Nanobody substitutions against a stress-response A/B barrel protein

The starting design is a 117-residue nanobody (VHH) that the predictions cannot place with confidence on its target, a stress-response A/B barrel domain-containing protein from rosids. All structures here are predicted, and every statement about binding comes from scoring their interfaces, with nothing measured.

Target sequence: MGEFKHLVIVKFKEDVVVEDILKDLEKMVAEIDSVKSFEWGQDLESPEMLRQGFTHAFLTTFDKKEDYTVFVGHPKHQEFSATFSTVLEKIVLLDFPATLVKPPPKAPAEEPPATLNDQK

Starting nanobody: QLQLVESGGGLVQAGGSLRLSCTASGSTVIMGWFRQGPGKEREFVAYIFLNIDDTYYADSVKGRFTISRDNAKNTLYLQMNSLKSEDTAVYYCAASKSFSLYGATVWGKGTRVTVSS

Modelled complex:
Amino acid sequence: MGEFKHLVIVKFKEDVVVEDILKDLEKMVAEIDSVKSFEWGQDLESPEMLRQGFTHAFLTTFDKKEDYTVFVGHPKHQEFSATFSTVLEKIVLLDFPATLVKPPPKAPAEEPPATLNDQK
Amino acid sequence: QLQLVESGGGLVQAGGSLRLSCTASGSTVIMGWFRQGPGKEREFVAYIFLNIDDTYYADSVKGRFTISRDNAKNTLYLQMNSLKSEDTAVYYCAASKSFSLYGATVWGKGTRVTVSS
Repeated sequence: MGEFKHLVIVKFKEDVVVEDILKDLEKMVAEIDSVKSFEWGQDLESPEMLRQGFTHAFLTTFDKKEDYTVFVGHPKHQEFSATFSTVLEKIVLLDFPATLVKPPPKAPAEEPPATLNDQK
Repeated sequence: QLQLVESGGGLVQAGGSLRLSCTASGSTVIMGWFRQGPGKEREFVAYIFLNIDDTYYADSVKGRFTISRDNAKNTLYLQMNSLKSEDTAVYYCAASKSFSLYGATVWGKGTRVTVSS
């Protein structure tokens, strides 16, 4: 079973203090245990026609769809969503089970400290 | 508690029009309409993001149905034109306080639409 992804792409309204919204979002996500990981970014240099005015992307990852359902029903998420809904000019939202094609590299093994080395 | 009250259902002849209303008792992020025809499962009709005016429609109703809202009254509308017998169903208003209709969703009791030939 692949992970479940919640992808949100937005343009904020003019005069929005985006830094404050992002801090609130990060806090909300940190308080909800069903989230496996969360990352966001601001568009750097996409050509204007391809970007279509969107500026920020947010990707929330869950182990399974049921964890996403817990997330969207969580009181902290609903509280944030009420605020978030007022600051957006436009939004695209995709919710999908991920198809993993190229897995990430293996995590590096932890090496013991050099003091564990034996002399020959 | 968020509550939804639908109105506007009734009997109408094929080719006719009807407007459904749904009033929410509190703030919502997204609202929409679903319907359940005789012997069928509930199916999506349309939804709208209340502060962005972004709308989506099922293919079966595109060009005939229009979803809209009045934020001052917390009221969602569905204008249904060129009605067909296949549109006969109980229409349910749905709303969420988050950006998803597929999780913590509140449902109205429904309003019946019957399209006769």

Residues are numbered sequentially along each chain, without an antibody numbering scheme. Each variant is made from, and compared with, the best design so far, called the working design.

The first variant combines Thr55Ser, at the end of the binder's CDR2 loop, with Ser98Thr in CDR3, and is predicted to improve binding. The nanobody now takes a definite pose, with Thr98 against the target's helical residues Val72 and His77, while Ser55 makes no consistent contact. Threonine's extra methyl group may supply useful packing, although the effects of the two substitutions cannot be separated. Both are carried forward.

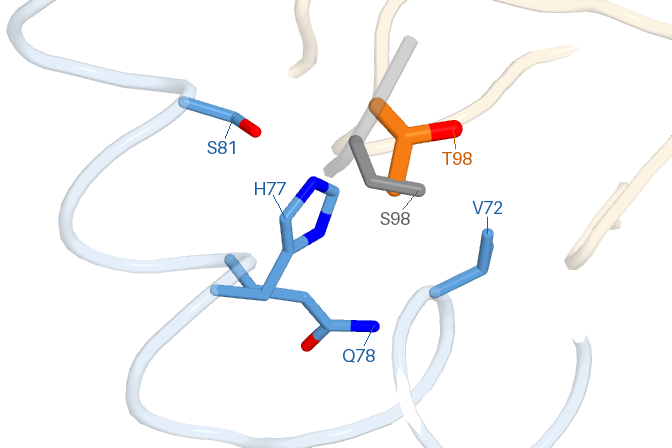
Ser98Thr beside target Val72, His77, Gln78 and Ser81, with the old side chain in gray, the new one in orange and target residues in blue. These views use one predicted model apiece and draw its polar contacts as dashes; the description keeps to bonds found in a majority of the models.

Phe49Met, in CDR2, leaves predicted affinity about the same. Either side chain rests on Ile91 in a target strand, suggesting that a flexible hydrophobic group can stand in for the ring. Binder Thr98 gains contact with target Gln78, and binder Ser100 meets target Val72 and hydrogen-bonds to Tyr68, but these additions bring no net benefit. The working design keeps Phe49.

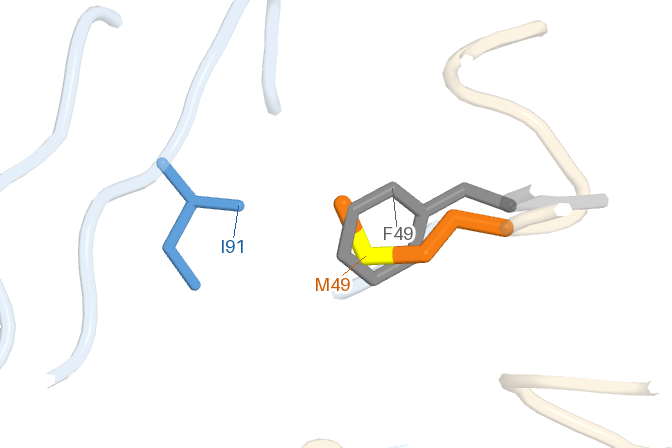
Phe49Met in the binder, next to target Ile91.

The CDR3 substitution Lys97Thr scores below the working design. Lys97 lies against target Gln78, and with threonine there the nanobody has no reliable placement. A short, branched side chain may be unable to match lysine's reach to the helix. Lys97 stays.

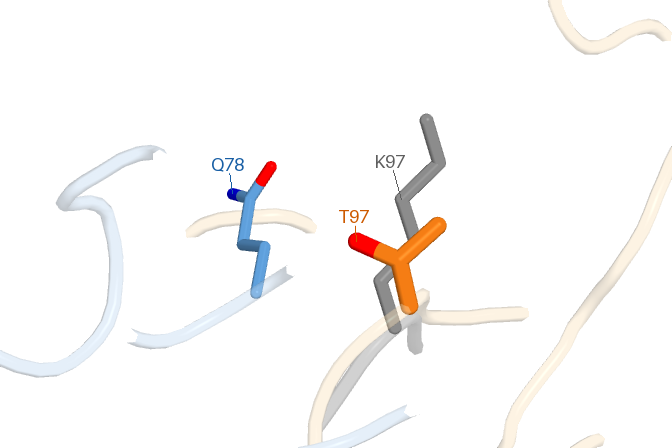
Lys97Thr in the binder, shown with target Gln78.

With Thr98Met and Gly103Met together in CDR3, predicted affinity falls sharply. In the working design Thr98 sits against target Val72 and His77, and Gly103 has no lasting contact. The variant has no well-defined pose. Two long side chains may be more than the space beside the helix allows, but either could be responsible, and neither is kept.

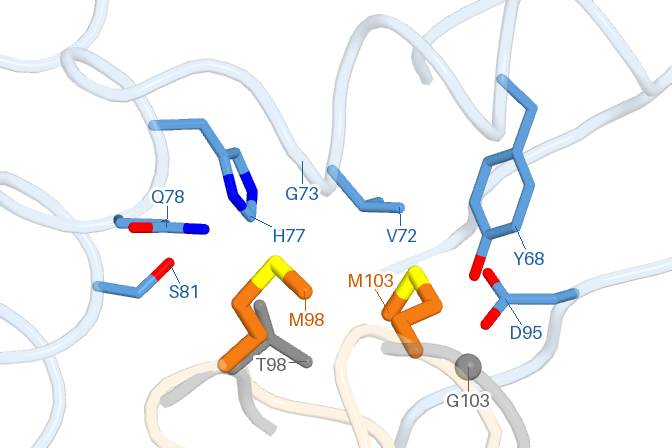
Thr98Met and Gly103Met with nearby target residues, including Tyr68, Val72, His77 and Gln78.

Ile52Tyr, in CDR2, is predicted to impair binding severely. Ile52 packs against Leu88 in a target loop, a pairing of two aliphatic side chains, whereas tyrosine leaves the complex without a dependable arrangement. Its larger, flat ring and polar tip probably fit this spot poorly. Isoleucine is retained.

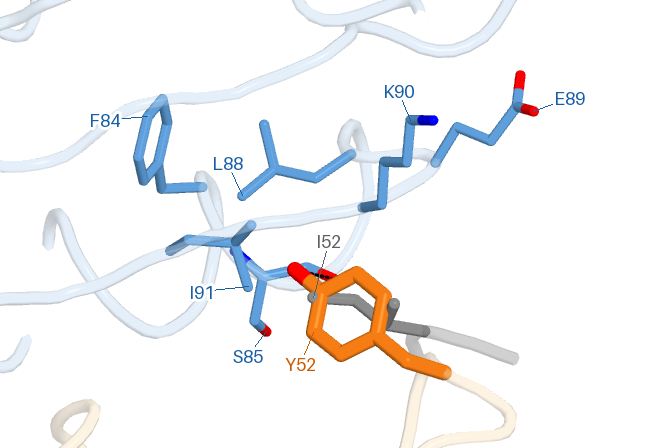
Ile52Tyr among target Phe84, Ser85, Leu88, Glu89, Lys90 and Ile91.

Gly103Val, in CDR3, is expected to enhance affinity. Glycine makes no steady contact, while valine reaches target Val72. The likely gain is a small hydrophobic contact where there was no side chain to make one, and valine may also restrict the loop's motion. Val103 enters the working design, in which Thr98 now only grazes target Val72.

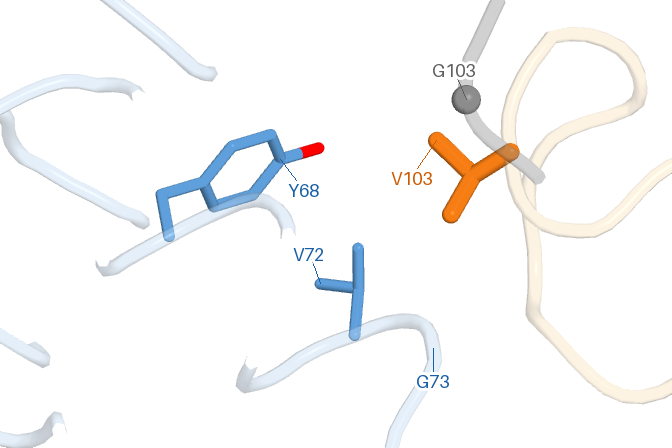
Gly103Val alongside target Tyr68, Val72 and Gly73.

A variant carrying Val29Pro in CDR1 and Phe99Ser in CDR3 scores far below the working design. Val29 normally contacts target Ser81 and Ser85, and Phe99 spreads across Ser81, Phe84, Ser85, Leu88 and Ile91, from helix to strand. No convincing pose survives the pair. Serine gives up the ring that covers this largely hydrophobic patch, and proline may distort CDR1, so either is a plausible cause. Both are discarded.

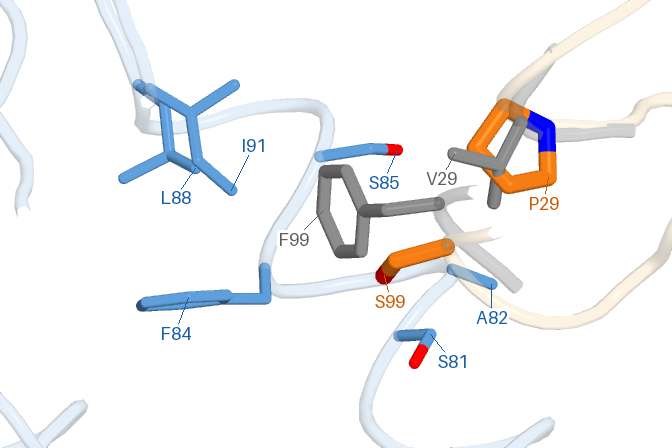
Phe99Ser and Val29Pro, with the variant laid onto the earlier design's pose, near target Ser81, Phe84, Ser85, Leu88 and Ile91.

Asn51Leu and Ile52Trp in CDR2, made with Thr98Asn in CDR3, are expected to reduce affinity greatly. Beforehand, Asn51 has a backbone hydrogen bond with target Lys13 and leans on Thr86, Ile52 meets target Leu88, and Thr98 brushes target Val72. Afterwards the binder's position is uncertain. Tryptophan may be too bulky at position 52, as tyrosine seems to be, but the other changes could also contribute. None is carried forward.

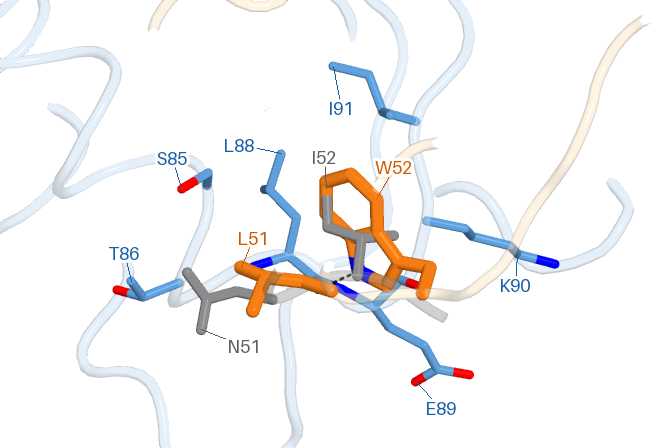
Ile52Trp and Asn51Leu with target Ser85, Thr86 and the stretch from Leu88 to Ile91.

Asp53Lys in CDR2 is paired with Thr98Arg in CDR3, and predicted affinity falls steeply. The original contacts are marginal, Asp53 with target Glu89 and Thr98 with target Val72, yet the variant cannot be placed reliably. Such light contacts do little to explain so large a loss. Arginine's bulk or the shift toward positive charge might be involved. The working design is unchanged.

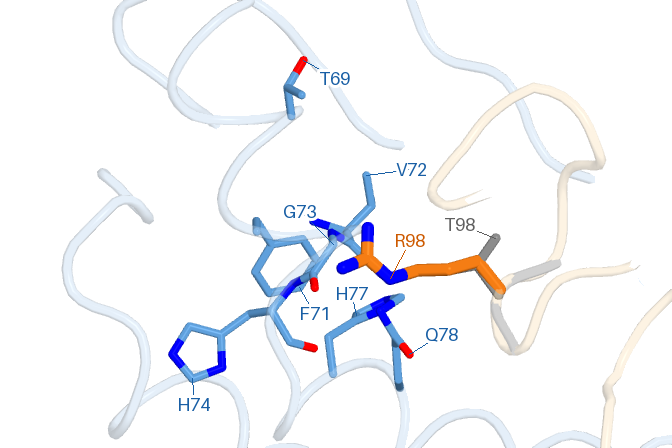
Thr98Arg, with the variant overlaid on the earlier design's pose, near target residues including Val72, His74, His77 and Gln78.

The neighboring CDR3 substitutions Thr98Gln and Phe99Leu are predicted to impair binding strongly. Thr98's faint contact with target Val72 and Phe99's broad one around target Phe84, Leu88 and Ile91 give way to an unsettled pose. Leucine is hydrophobic but may lack the surface to replace the ring, though glutamine could also be the problem. Neither is adopted.

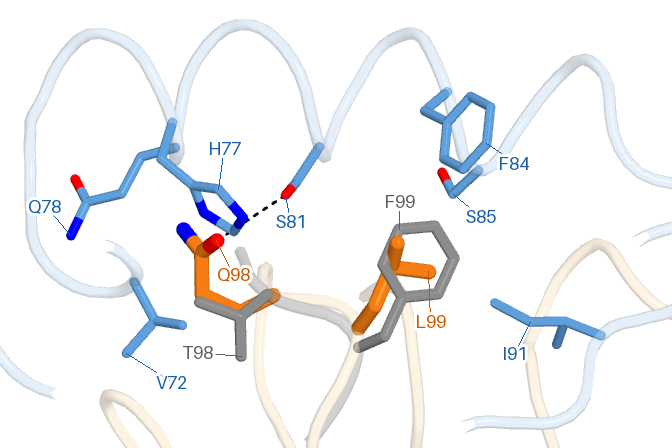
Phe99Leu and Thr98Gln facing target Val72, His77, Gln78, Ser81, Phe84, Ser85 and Ile91.

Asn51Thr with Ile52Asn, both in CDR2, scores far below the working design. The original pair engages target Lys13, Thr86 and Leu88, while the new pair yields no trustworthy pose. A polar amide at position 52 is probably a poor partner for the target's leucine, and a branched residue at 51 might alter the loop's shape. Both are dropped.

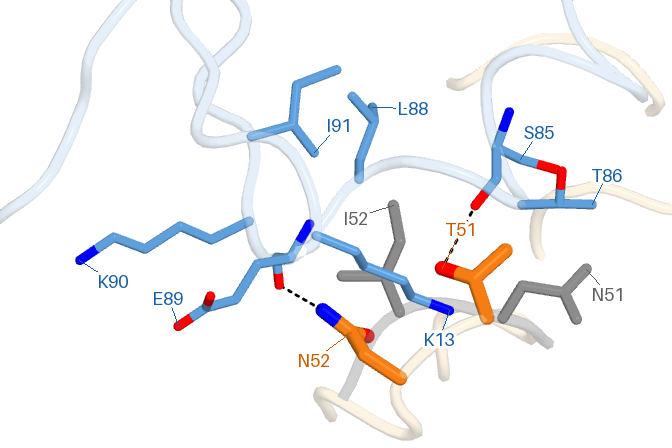
Asn51Thr and Ile52Asn amid target residues including Lys13, Ser85, Thr86, Leu88 and Ile91.

When Asn51His in CDR2 is combined with Ala104Trp in CDR3, predicted affinity falls a long way. Asn51 had been in contact with target Lys13 and Thr86, and Ala104 had only skimmed target Gln78. The variant finds no clear seat on the target. Tryptophan could crowd the helix where alanine just fits, but this pair alone cannot show which change matters. Neither is retained.

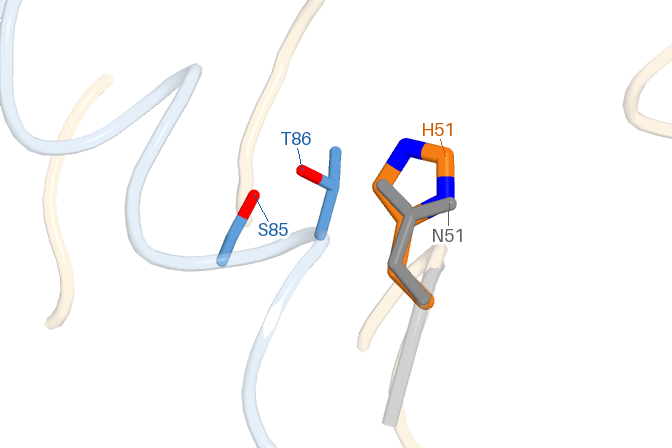
Asn51His in the binder, beside target Ser85 and Thr86.

Leu50Arg in CDR2, together with Tyr102Thr and Thr105Pro in CDR3, is predicted to improve binding greatly. None of these positions touches the target consistently, before or after. The new contacts appear at nearby binder residues: Asn51 hydrogen-bonds to target Ser85, Ile52 reaches target Ile91, and Thr98 packs against target Gln78. The effect therefore seems indirect, perhaps through proline restraining CDR3 or through more polar side chains suiting positions outside the interface. No single substitution can be credited, and all three join the working design.

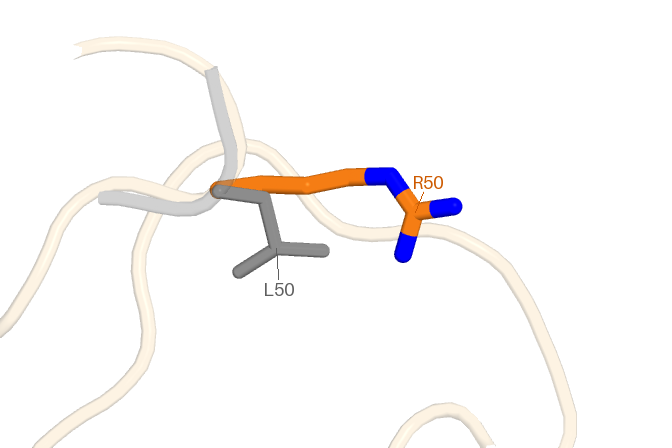
Leu50Arg in the binder, with no target residue close enough to be drawn.

On this background, Thr98Gln plus Phe99Ile is expected to reduce affinity markedly. The working design has Thr98 against target Val72, His77 and Gln78, and Phe99 on the patch around target Phe84. With the substitutions, the pose becomes uncertain. Isoleucine, like leucine, may be an inadequate replacement for the aromatic ring, but both appear alongside Thr98Gln, which could itself account for the losses. Thr98 and Phe99 remain.

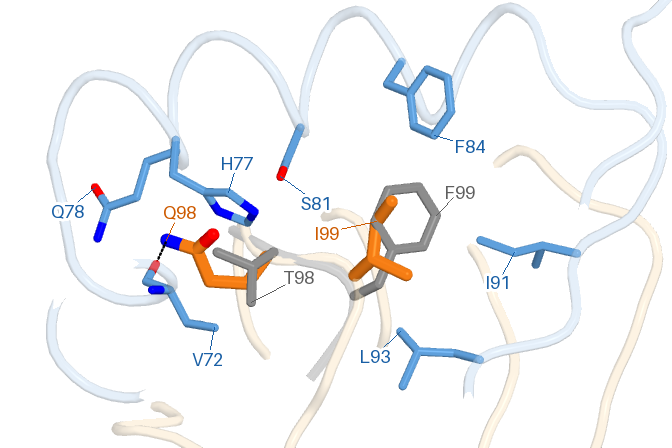
Phe99Ile and Thr98Gln with target Val72, His77, Gln78, Ser81, Phe84, Ile91 and Leu93.

Val29Ile in CDR1 and Ile52Val in CDR2 together score far below the working design. Ile29 touches target Ser81 and Ser85 just as valine does, but Val52 contacts target Lys90 in place of Leu88 and Ile91. The backbone hydrogen bond between binder Asn51 and target Lys13 disappears, as does binder Thr98's contact with target Gln78. Shortening residue 52 may cost it its hydrophobic seat, though the added bulk at 29 could share the blame. The pair is set aside.

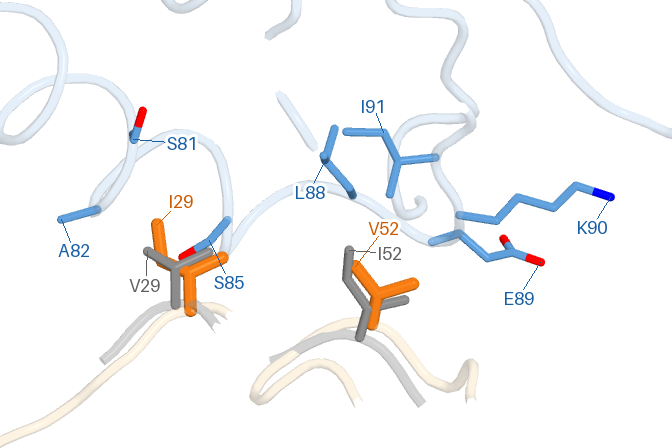
Ile52Val and Val29Ile near target residues including Ser81, Ser85, Leu88, Lys90 and Ile91.

With Val29Trp alone, predicted affinity falls heavily. Tryptophan keeps the contacts with target Ser81 and Ser85 and extends onto Phe84, Leu88 and Ile91, the patch that binder Phe99 occupies in the working design. The pose shifts, bringing binder Lys97, Thr98 and Phe99 against target Ala82, Ser81 and His6, respectively. Meanwhile binder Phe49 leaves target Ile91, and binder Asn51 loses its hydrogen bonds to target Lys13 and Ser85. The larger ring appears to win its contacts at the expense of a better overall arrangement, and it is not kept.

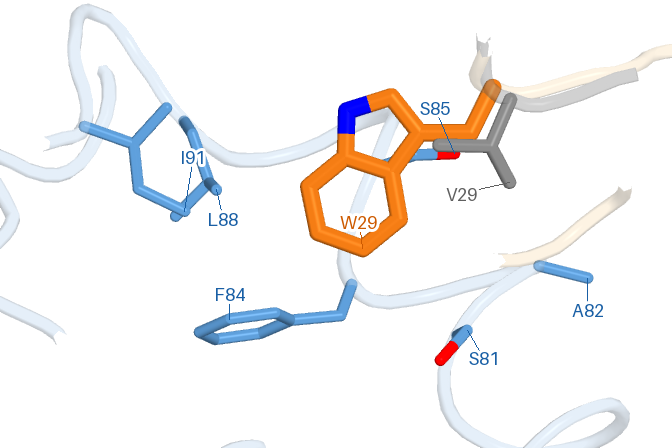
Val29Trp against target Ser81, Ala82, Phe84, Ser85, Leu88 and Ile91.

Val29Ile by itself is predicted to impair binding. Its own partners are still target Ser81 and Ser85, but binder Asn51 loses its hydrogen bond to Ser85, and binder Thr98 and Val103 lose contact with target Gln78 and Thr69, respectively. Even one extra carbon may nudge the nanobody away from its best fit. The loss is smaller than when Ile52Val is also present, which suggests that shortening residue 52 adds harm of its own. Val29 stays.

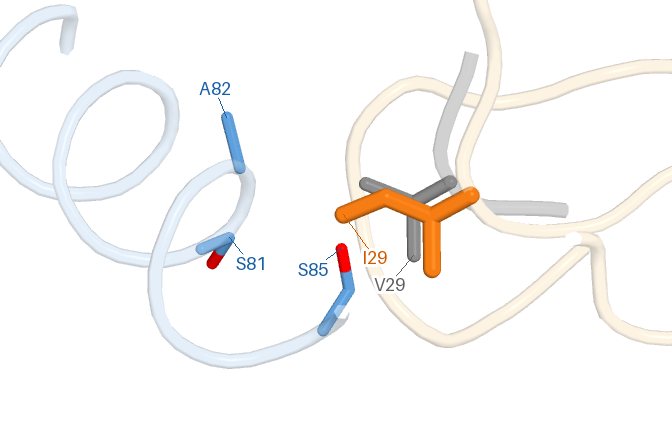
Val29Ile next to target Ser81, Ala82 and Ser85.

Ile52Lys is expected to reduce affinity. Where isoleucine lies on target Leu88 and Ile91, lysine finds no stable partner. Binder Asn51 also loses its hydrogen bonds to target Lys13 and Ser85 and its packing with Thr86, and a new contact between binder Phe49 and target Ser85 does not compensate. The charged side chain probably prefers solvent to the hydrophobic patch, loosening this part of CDR2. The working design keeps Ile52.

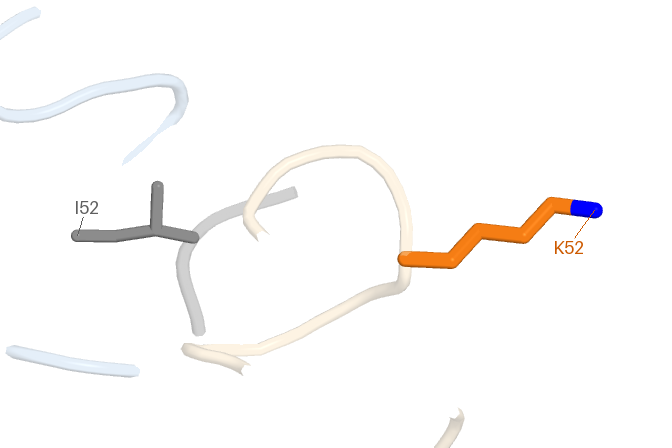
Ile52Lys, with the old binder laid onto the new pose and no target residue near enough to be drawn.

Asn51His on its own scores about level with the working design. Histidine preserves the backbone hydrogen bond to target Lys13 and the packing against Ser85 and Thr86, but lacks the hydrogen bond to Ser85, which thus seems dispensable here. This also points to Ala104Trp as the likelier cause of the loss when those two were paired, although the background has since changed. Asn51 is retained.

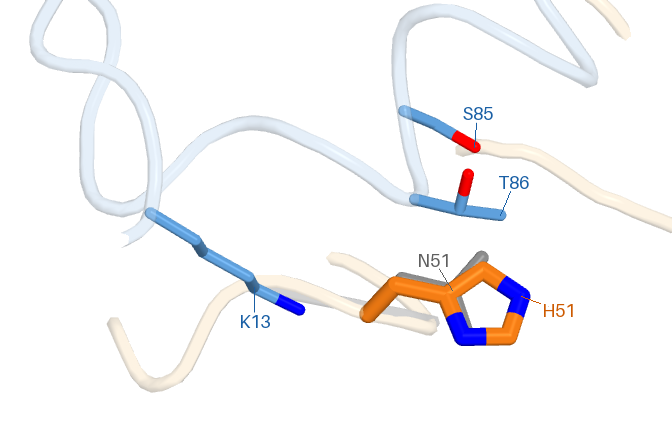
Asn51His with target Lys13, Ser85 and Thr86.

The best design overall carries Leu50Arg, Thr55Ser, Ser98Thr, Tyr102Thr, Gly103Val and Thr105Pro. It scores far above the starting nanobody, and its interface is predicted with moderate confidence.

Final nanobody: QLQLVESGGGLVQAGGSLRLSCTASGSTVIMGWFRQGPGKEREFVAYIFRNIDDSYYADSVKGRFTISRDNAKNTLYLQMNSLKSEDTAVYYCAASKTFSLTVAPVWGKGTRVTVSS

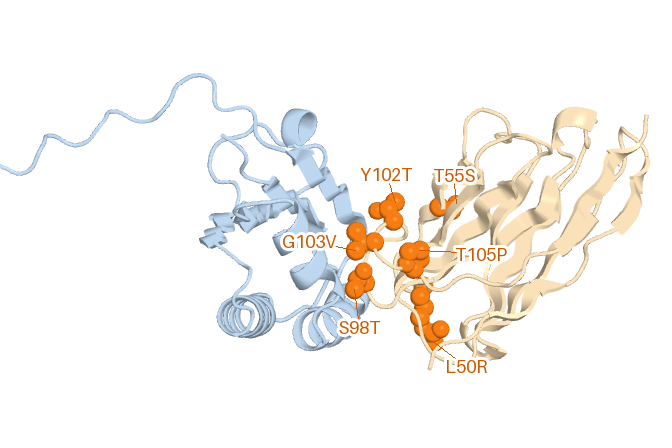
The whole final complex, with the target in pale blue, the binder in pale orange and the side chains that differ from the start as orange spheres.

Against this target, the predictions favor closely sized, mostly hydrophobic side chains laid along the helical surface and the adjoining loop and strand. At the center, binder Phe99 covers target Ser81, Phe84, Ser85, Leu88 and Ile91. Its aromatic ring looks worth keeping, although every replacement came with another substitution. Compact branched residues suit the nearby helical surface, with binder Thr98 on target Val72, His77 and Gln78, binder Val103 on target Tyr68, Thr69 and Val72, and binder Val29 on target Ser81 and Ser85.

In CDR2, the predictions prefer isoleucine at position 52, against target Leu88 and Ile91. Position 51 accepts asparagine or histidine, both of which keep the backbone hydrogen bond to target Lys13, and position 49 accepts phenylalanine or methionine against target Ile91. Binder Arg50, Thr102 and Pro105 are favored as a set despite having no steady contact, so loop positions outside the interface deserve attention too.

The predictions argue against enlarging binder residue 29, putting an aromatic, polar, charged or shorter side chain at 52, and replacing Lys97 with threonine. Larger residues at 98, methionine at 103 and tryptophan at 104 are also suspect, though only on the evidence of combined substitutions. Added contacts at one position seem to help only when the rest of the interface, particularly the hold of CDR2 around target Lys13, Leu88 and Ile91, stays in place.